Nanobody design against a gammaproteobacterial cyclic nucleotide-binding protein

The target is a cyclic nucleotide-binding domain-containing protein from Gammaproteobacteria.

Target sequence: MTKLLENLYMFRGLSAADLSRIEAIAELESYSSGDLIFRQNDAADAFFVIQHGTVNIELDEEGDTGGHIAVATLGTGSHFGEMGFIDNQPRSASAIAASYSDILRIGYSAMKEVLESDSELSIHVYQQLARFLCSRLRLTTLDLRYERSQNLGHL

Starting nanobody, numbered sequentially along the chain: QVQLVESGGRLVQTGGSLRLSCAASGDTDSIDVSGWFRQAPGKEREFVAAILRIAPMMYYADSVAGRFTISRDNAKNTVALQMNSLKPEDTAIYYCAALAVGKGGGLYHYWGQGTQVTVSS

Backbone model:
Amino acid sequence: MTKLLENLYMFRGLSAADLSRIEAIAELESYSSGDLIFRQNDAADAFFVIQHGTVNIELDEEGDTGGHIAVATLGTGSHFGEMGFIDNQPRSASAIAASYSDILRIGYSAMKEVLESDSELSIHVYQQLARFLCSRLRLTTLDLRYERSQNLGHL
Amino acid sequence: QVQLVESGGRLVQTGGSLRLSCAASGDTDSIDVSGWFRQAPGKEREFVAAILRIAPMMYYADSVAGRFTISRDNAKNTVALQMNSLKPEDTAIYYCAALAVGKGGGLYHYWGQGTQVTVSS
């Protein structure tokens, strides 16, 4: 347990002392394939780091079908559920384990206490969150379908 | 500048599996998103899958979700597409793609030459 976090993408490069402080507030949760981690529009009070496994992010289709729209698949070393840590909004999507998964749960309040006590750790954590969010935002602009849709010809 | 070279396309039977690989070279540190697109004869190029460089976060077209898996080896600058349970509808030229961020913040799209995948009945 003491060294498990250092190999995760989000926490690489942290000192042993910083890793220990995060380990102390993290709770390991295990999920089976198909298990719900949280539902869209639930109140948000924790974010998650995938130690091992796969998580699907899904949006519910509104209306009578009960269908779901797959948004993303997250693997080992990814994190999710962090938006509420930043903006205090409810869950924007559902998170569902796609395979047997070991996931670290980090409560927002406990993490805020850790960050308030250590400026260098705060900078590192927010930088990693910002880099991740930038990449997610840029992914939504990777849509070559728009290059063709406005030139309608006979395609 | 970024160069992308695909490999692995071939003929395979319905229900079979195939792994495509894409090697990236040049300014590979500028790559923010890597992905796969495909184009069947007479159809528009369509999105297949994408993966972020910074984290293993993956996106799939509905038509391939659950059957295809995209993965990345940052140390080797390669991106792979594992295609399982192949159907004749998966027949297409598969293109590796990258979205890169330039020094001034500009977004640049790069494409490989494509590799043919044919799924027979």
């Amino acid at each position: 347990m003491t060294k498990l976090l250092e190999n995760l993408y989000m926490f690489r490069g942290l000192s042993a002392a910083d890793l220990s402080r995060i380990e102390a507030i993290a709770e390991l949760e295990s999920y089976s394939s198909g298990d719900l981690i949280f539902r869209q529009n639930d109140a948000a009070d924790a974010f998650f780091v995938i130690q091992h496994g796969t998580v699907n992010i899904e949006l519910d289709e509104e209306g009578d079908t009960g269908g779901h729209i797959a948004v993303a698949t997250l693997g080992t070393g990814s994190h999710f559920g962090e938006m509420g840590f930043i903006d205090n909004q409810p869950r924007s999507a559902s998170a569902i384990a796609a395979s047997y998964s070991d996931i670290l749960r980090i409560g927002y309040s406990a993490m805020k206490e850790v960050l308030e006590s250590d400026s260098e750790l705060s900078i590192h954590v927010y930088q990693q969150l910002a880099r991740f969010l930038c990449s997610r935002l840029r992914l939504t602009t990777l849509d070559l379908r728009y290059e063709r849709s406005q030139n309608l010809g006979h395609l | 500048q970024v160069q992308l070279v695909e490999s692995g396309g071939r003929l395979v039977q319905t229900g079979g599996s195939l792994r495509l690989s894409c090697a990236a070279s040049g300014d590979t540190d500028s790559i923010d998103v890597s992905g796969w697109f495909r184009q069947a004869p007479g159809k528009e190029r369509e999105f297949v899958a994408a993966i972020l460089r910074i984290a293993p976060m993956m996106y799939y077209a509905d038509s391939v979700a659950g059957r295809f898996t995209i993965s990345r080896d940052n140390a080797k600058n390669t991106v792979a597409l594992q295609m399982n349970s192949l159907k004749p509808e998966d027949t297409a030229i598969y293109y590796c793609a990258a979205l890169a961020v330039g020094k001034g913040g500009g977004l640049y799209h790069y494409w490989g030459q494509g590799t043919q995948v044919t799924v027979s009945s």

All structures and binding outcomes here are computed predictions, and none has been checked by experiment.

Trial 1 changes histidine 109 to leucine in the binder's CDR3, where the histidine rests against the target's helical Leu142. The change is predicted to destabilize the complex, so the starting design remains the incumbent, the best design so far and the base for the next trial. Leu109 meets the same target leucine and gains no other partner, so the contacts do not explain the loss.

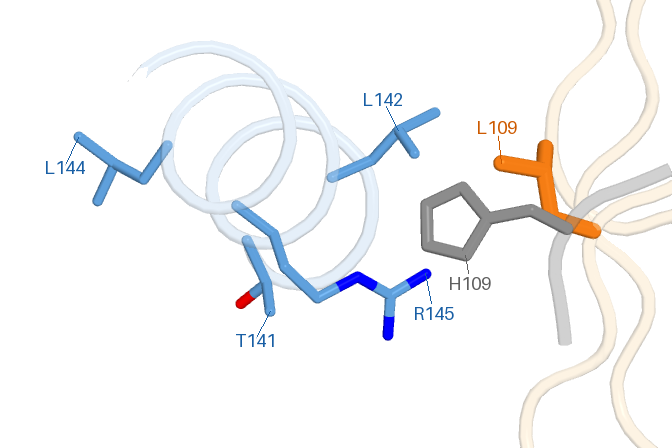
Histidine 109 to leucine near target Leu142 and Arg145, with the old side chain in gray, the new one in orange and target residues in blue. Each close-up shows one of several predicted models, with close polar atoms joined by dashes; only those that persist from model to model count as bonds in the text.

Trial 2 changes leucine 52 to aspartate in CDR2. The leucine lies against Ser135, Arg136 and Leu139 on a target helix. This variant is expected to be a far weaker binder and is dropped. It cannot be placed reliably on the target, so its contacts are unknown. Burying a carboxylate beside the target's Leu139 probably costs more than the nearby arginine can repay.

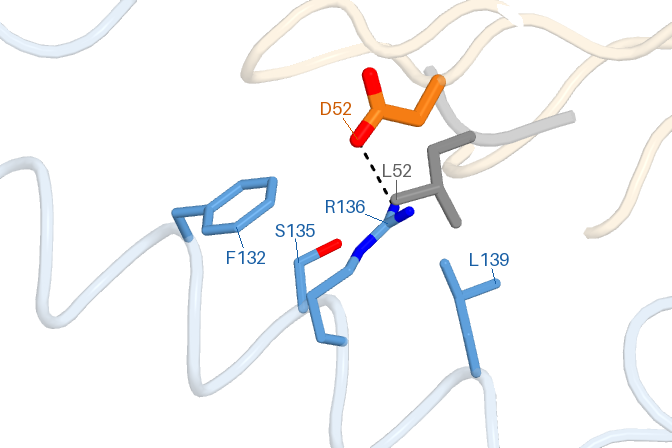
Leucine 52 to aspartate, with target Phe132, Ser135, Arg136 and Leu139.

Trial 3 changes isoleucine 54 to phenylalanine, at a CDR2 position that touches the target's Tyr9, Arg131 and Phe132. The prediction is a strongly destabilized complex, and the incumbent stands. No dependable bound structure emerges. Although aromatic neighbors can favor another ring, this one may be too long and rigid for the space that isoleucine fills.

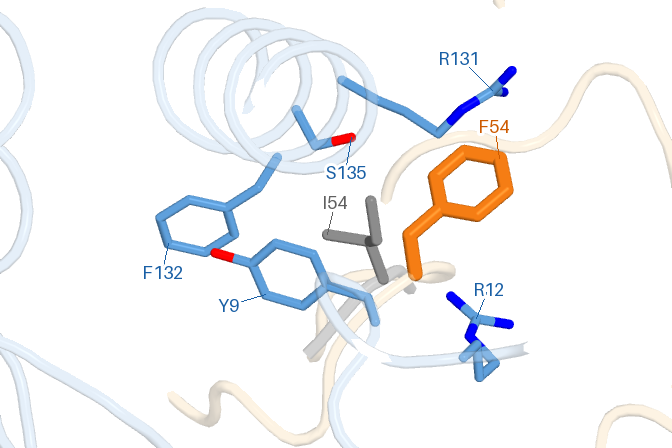
Isoleucine 54 to phenylalanine beside target Tyr9, Arg131 and Phe132.

Trial 4 changes the binder's isoleucine 54 to tryptophan, again replacing the side chain that meets target Tyr9, Arg131 and Phe132. A much weaker binder is expected, and isoleucine stays. The model settles on no trustworthy arrangement of the two proteins. Plausibly the bulky indole cannot fit without pushing CDR2 away from the target.

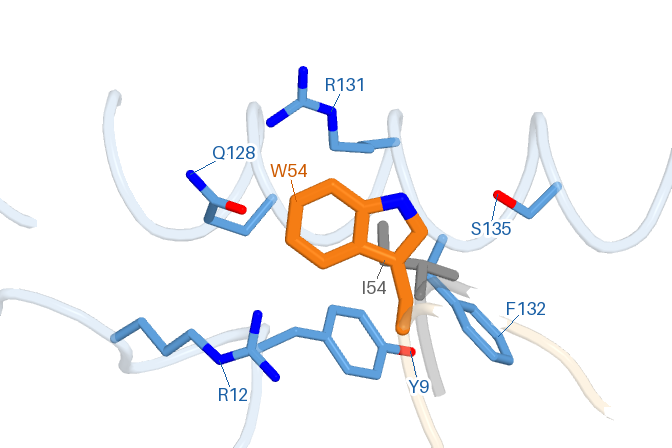
Isoleucine 54 to tryptophan among target Tyr9, Gln128, Arg131 and Phe132.

In trial 5 the change is leucine 52 to phenylalanine, where the binder leans on target Ser135, Arg136 and Leu139. It is predicted to destabilize the complex severely and is not kept. The binding geometry is too uncertain to give contacts. Since phenylalanine is also hydrophobic, the result suggests that size and shape matter here as well as polarity.

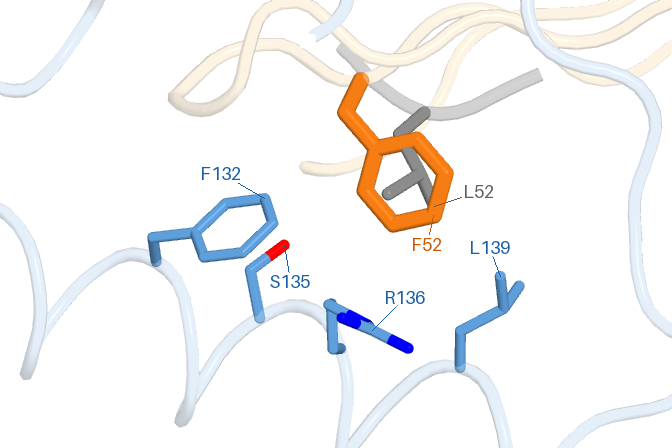
Leucine 52 to phenylalanine opposite target Ser135, Arg136 and Leu139.

Trial 6 changes isoleucine 54 to glutamine, at the binder's contact with target Tyr9, Arg131 and Phe132. The variant is expected to be a weaker binder than the incumbent and is set aside. Its position on the target is unresolved. A flexible, polar amide is probably a poorer partner for the aromatic rings than a branched hydrocarbon.

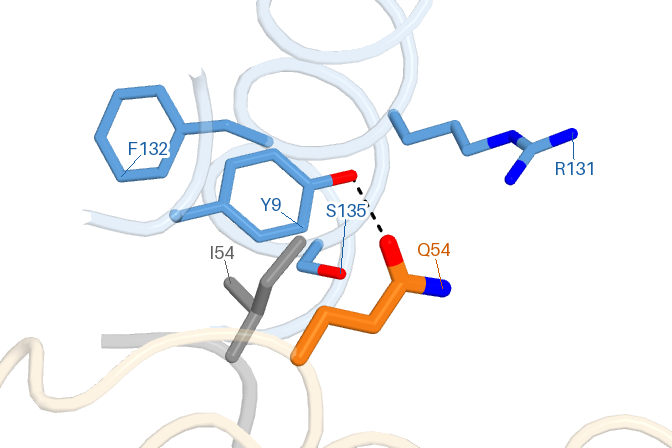
Isoleucine 54 to glutamine, with target Tyr9, Arg131, Phe132 and Ser135.

Trial 7 changes isoleucine 54 to alanine, shortening the binder side chain that spans target Tyr9, Arg131 and Phe132. This is predicted to destabilize the complex, and the incumbent holds. Of those partners, Ala54 reaches only Tyr9. Nearby, the binder's Leu52 loses target Arg136 and its Met57 loses target Ala72. A methyl group likely leaves the site underfilled and loosens the neighboring part of CDR2.

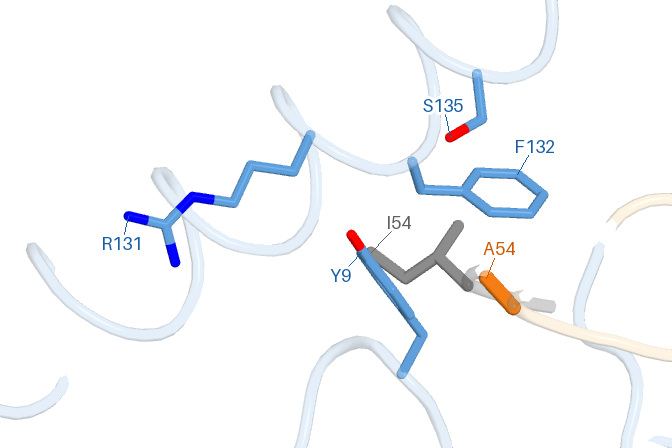
Isoleucine 54 to alanine next to target Tyr9, Arg131 and Phe132.

Trial 8 changes leucine 107 to histidine in CDR3, where the leucine only grazes the target's Arg138 and Thr141. Predicted stability is about the same, so the change is not carried forward. His107 lightly brushes target Leu142 and Arg145. The binder's Phe47 and Ala50 gain contact with target Tyr146 and Leu139 respectively, and its Gly106 backbone hydrogen-bonds to target Arg145. Meanwhile binder Leu99 and Val101 leave target Arg138, so gains and losses may cancel.

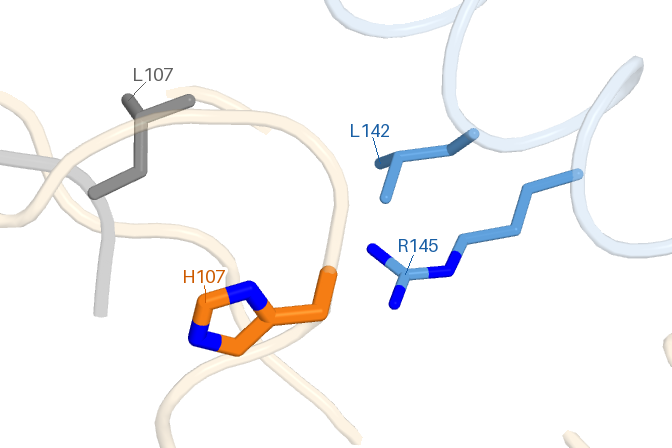
Leucine 107 to histidine near target Leu142 and Arg145, with the old binder superimposed on the new pose.

Trial 9 changes aspartate 32 to isoleucine in CDR1. The aspartate sits against target Ser135 and Arg138, with a hydrogen bond to the serine and a salt bridge to the arginine. The result is expected to be a weaker binder, and aspartate is retained. Ile32 still touches the arginine but forms neither polar interaction. The backbone of binder Pro56 gains a hydrogen bond to target Ser78, while binder Val101 loses target Arg138. The missing polar pairing at position 32 is the likeliest cause.

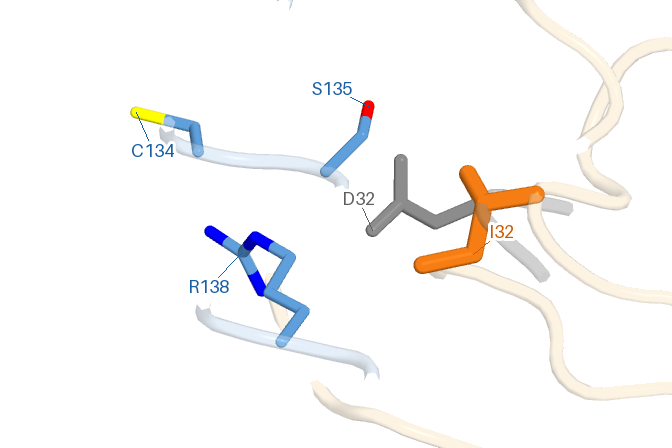
Aspartate 32 to isoleucine beside target Cys134, Ser135 and Arg138.

Trial 10 changes leucine 99 to methionine, at a CDR3 position touching target Arg138 and Leu142. The complex is predicted to be about as stable as before, which leaves the incumbent in place. Met99 keeps both partners. Binder Leu107 picks up target Arg145 and binder Tyr108 picks up target Leu142, but the binder's Leu52 and Val101 part from target Arg136 and Arg138 respectively. These similarly sized hydrophobic side chains seem to do much the same job.

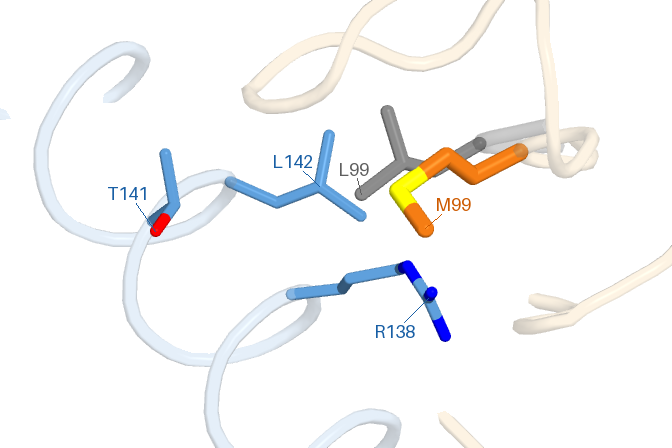
Leucine 99 to methionine, with target Arg138, Thr141 and Leu142.

Trial 11 changes methionine 57 to tyrosine in CDR2. The methionine lies between the target's strand residues Ala72 and Leu74 and its helical Phe132 and Arg136. The change is predicted to stabilize the complex, and this design becomes the incumbent. Tyr57 keeps those neighbors, reaches target Leu139 and hydrogen-bonds to target Arg136. Elsewhere, binder Val33 gains target Arg138, binder Ile54 gains target Ser135, and binder Tyr59 loses target Ala72. Tyrosine probably suits this mixed site because it offers both a ring for the nonpolar surface and a polar partner for the arginine.

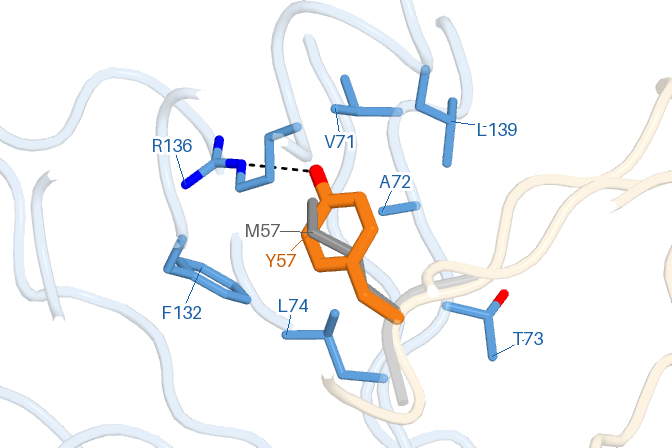
Methionine 57 to tyrosine among target Ala72, Leu74, Phe132, Arg136 and Leu139.

Trial 12 changes leucine 52 to alanine in the binder that now carries Tyr57. The leucine still contacts target Ser135, Arg136 and Leu139. A far weaker binder is expected, and the change is discarded. The modelled complex is too uncertain to inspect. Taken with aspartate and phenylalanine, alanine suggests that this position needs a hydrophobic side chain of close to leucine's size and shape.

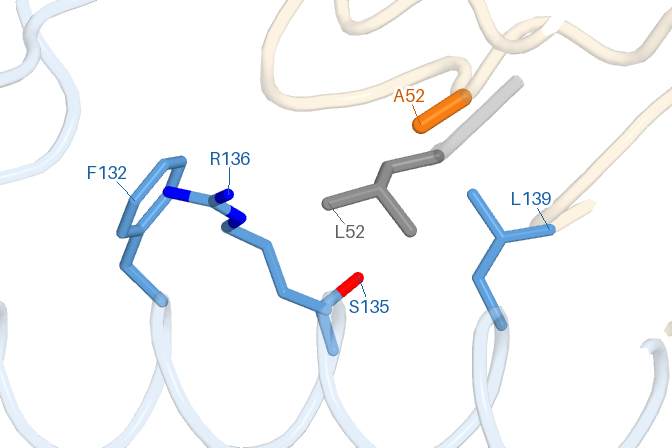
Leucine 52 to alanine facing target Ser135, Arg136 and Leu139.

Trial 13 changes leucine 107 to glutamine in CDR3, where the incumbent's leucine makes only glancing contact with target Arg138. The variant is expected to be a stronger binder, so Gln107 joins Tyr57 in the incumbent. The glutamine merely skims target Leu142, Arg145 and Tyr146. Binder Val33 and Tyr108 gain target Leu142, binder Val33 and Leu99 give up target Arg138, and binder Arg45 leaves target Tyr146. The benefit may come from the loops resettling along the helix. Histidine also shifts the contacts without any gain, however, so they do not fully explain the result.

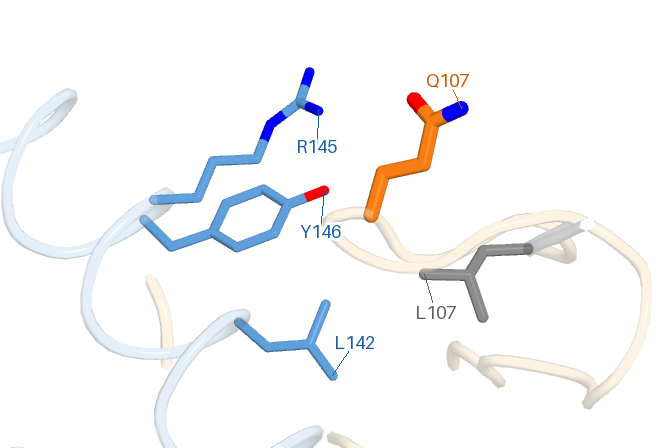
Leucine 107 to glutamine near target Leu142, Arg145 and Tyr146, with the old binder superimposed on the new pose.

Trial 14 changes isoleucine 54 to phenylalanine, this time in the binder carrying Tyr57 and Gln107, where the isoleucine touches target Tyr9, Phe132 and Ser135. The change is predicted to destabilize the complex and is left out. Of those neighbors Phe54 retains only Tyr9, and binder Val33 loses target Leu139. The larger side chain thus engages less of the target, which suggests that the ring cannot sit where isoleucine does.

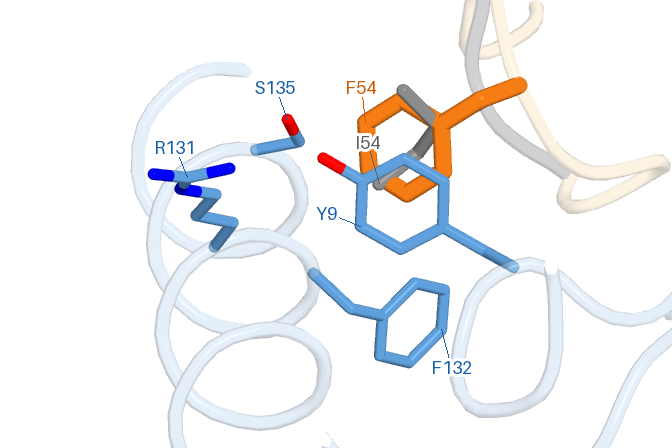
Isoleucine 54 to phenylalanine, with target Tyr9, Phe132 and Ser135.

Trial 15 changes tyrosine 59 to glutamine in CDR2. In the incumbent, the tyrosine rests against target Val71 and Asp143. The prediction is a more stable complex, and Gln59 is carried forward. It hydrogen-bonds to the backbone of target Val71 and contacts target Ala72 and Leu139. The slimmer amide probably fits closer to the strand, where it can satisfy an exposed backbone group.

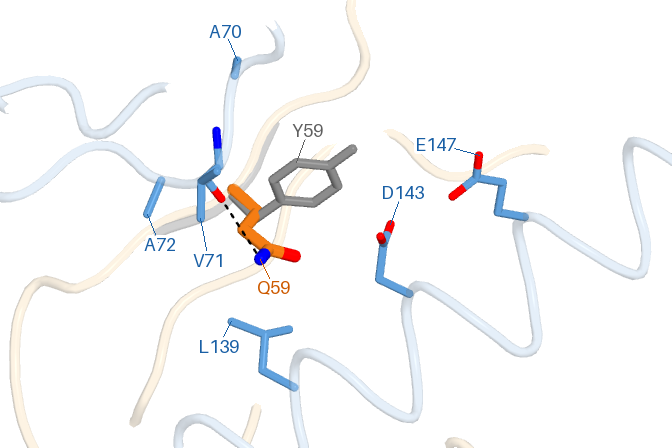
Tyrosine 59 to glutamine beside target Val71, Ala72, Leu139 and Asp143.

Trial 16 changes aspartate 32 to glycine, removing the CDR1 side chain that hydrogen-bonds to target Ser135 and pairs with the charge of target Arg138. This design is expected to be a weaker binder, and the incumbent is unchanged. Gly32 has no consistent contact with the target. As with isoleucine, the loss probably reflects the absent carboxylate, and glycine may also make the loop more flexible.

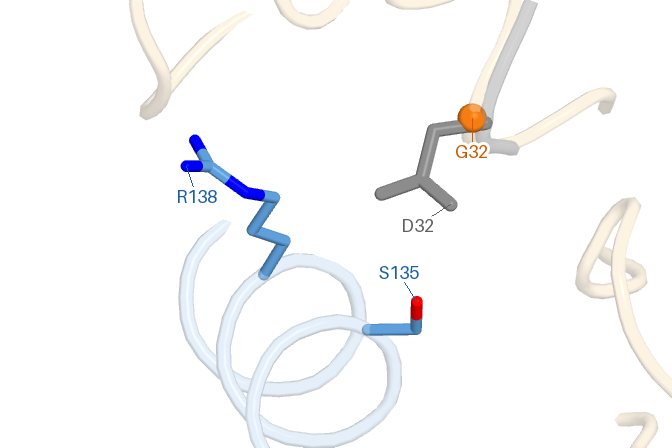
Aspartate 32 to glycine opposite target Ser135 and Arg138.

The best design overall combines methionine 57 to tyrosine, tyrosine 59 to glutamine and leucine 107 to glutamine. Its interface is modelled with confidence, and it is expected to be a far stronger binder than the starting nanobody.

Final sequence: QVQLVESGGRLVQTGGSLRLSCAASGDTDSIDVSGWFRQAPGKEREFVAAILRIAPYMQYADSVAGRFTISRDNAKNTVALQMNSLKPEDTAIYYCAALAVGKGGGQYHYWGQGTQVTVSS

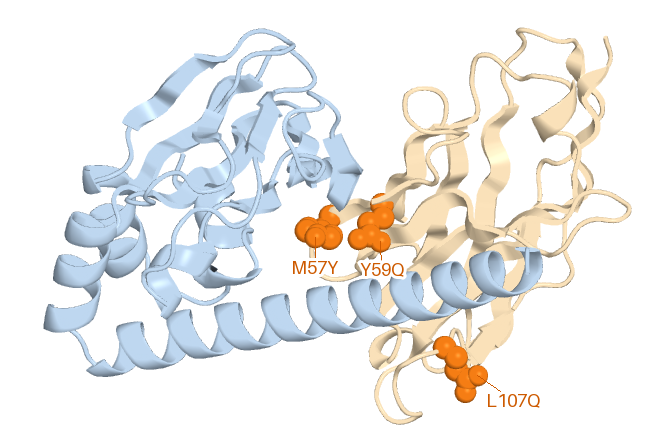
The final complex, with the target in pale blue, the binder in pale orange and the side chains that differ from the start as orange spheres.

The predictions favor a binder whose CDR2 bridges the target's strand at Val71 to Gly75 and its helix at Phe132 to Leu139. The binder's Pro56 and Met58 make backbone hydrogen bonds to target Gly75 and Thr73, though neither position is varied here. Beside them, the favored side chains combine close contact with a hydrogen bond: tyrosine at binder position 57 for target Arg136, and glutamine at 59 for the backbone of target Val71. Binder positions 52 and 54 do best with medium-sized, branched aliphatic residues, leucine and isoleucine respectively, and position 32 with an aspartate for target Ser135 and Arg138.

CDR3 covers the target's Leu142, Arg145 and Tyr146 and appears more tolerant. In that loop the predictions favor glutamine at 107, accept leucine or methionine at 99, and prefer histidine to leucine at 109. They argue against removing the charge at binder position 32, and most strongly against disturbing 52 and 54, where every aromatic, smaller or polar replacement tried is predicted to destabilize the complex.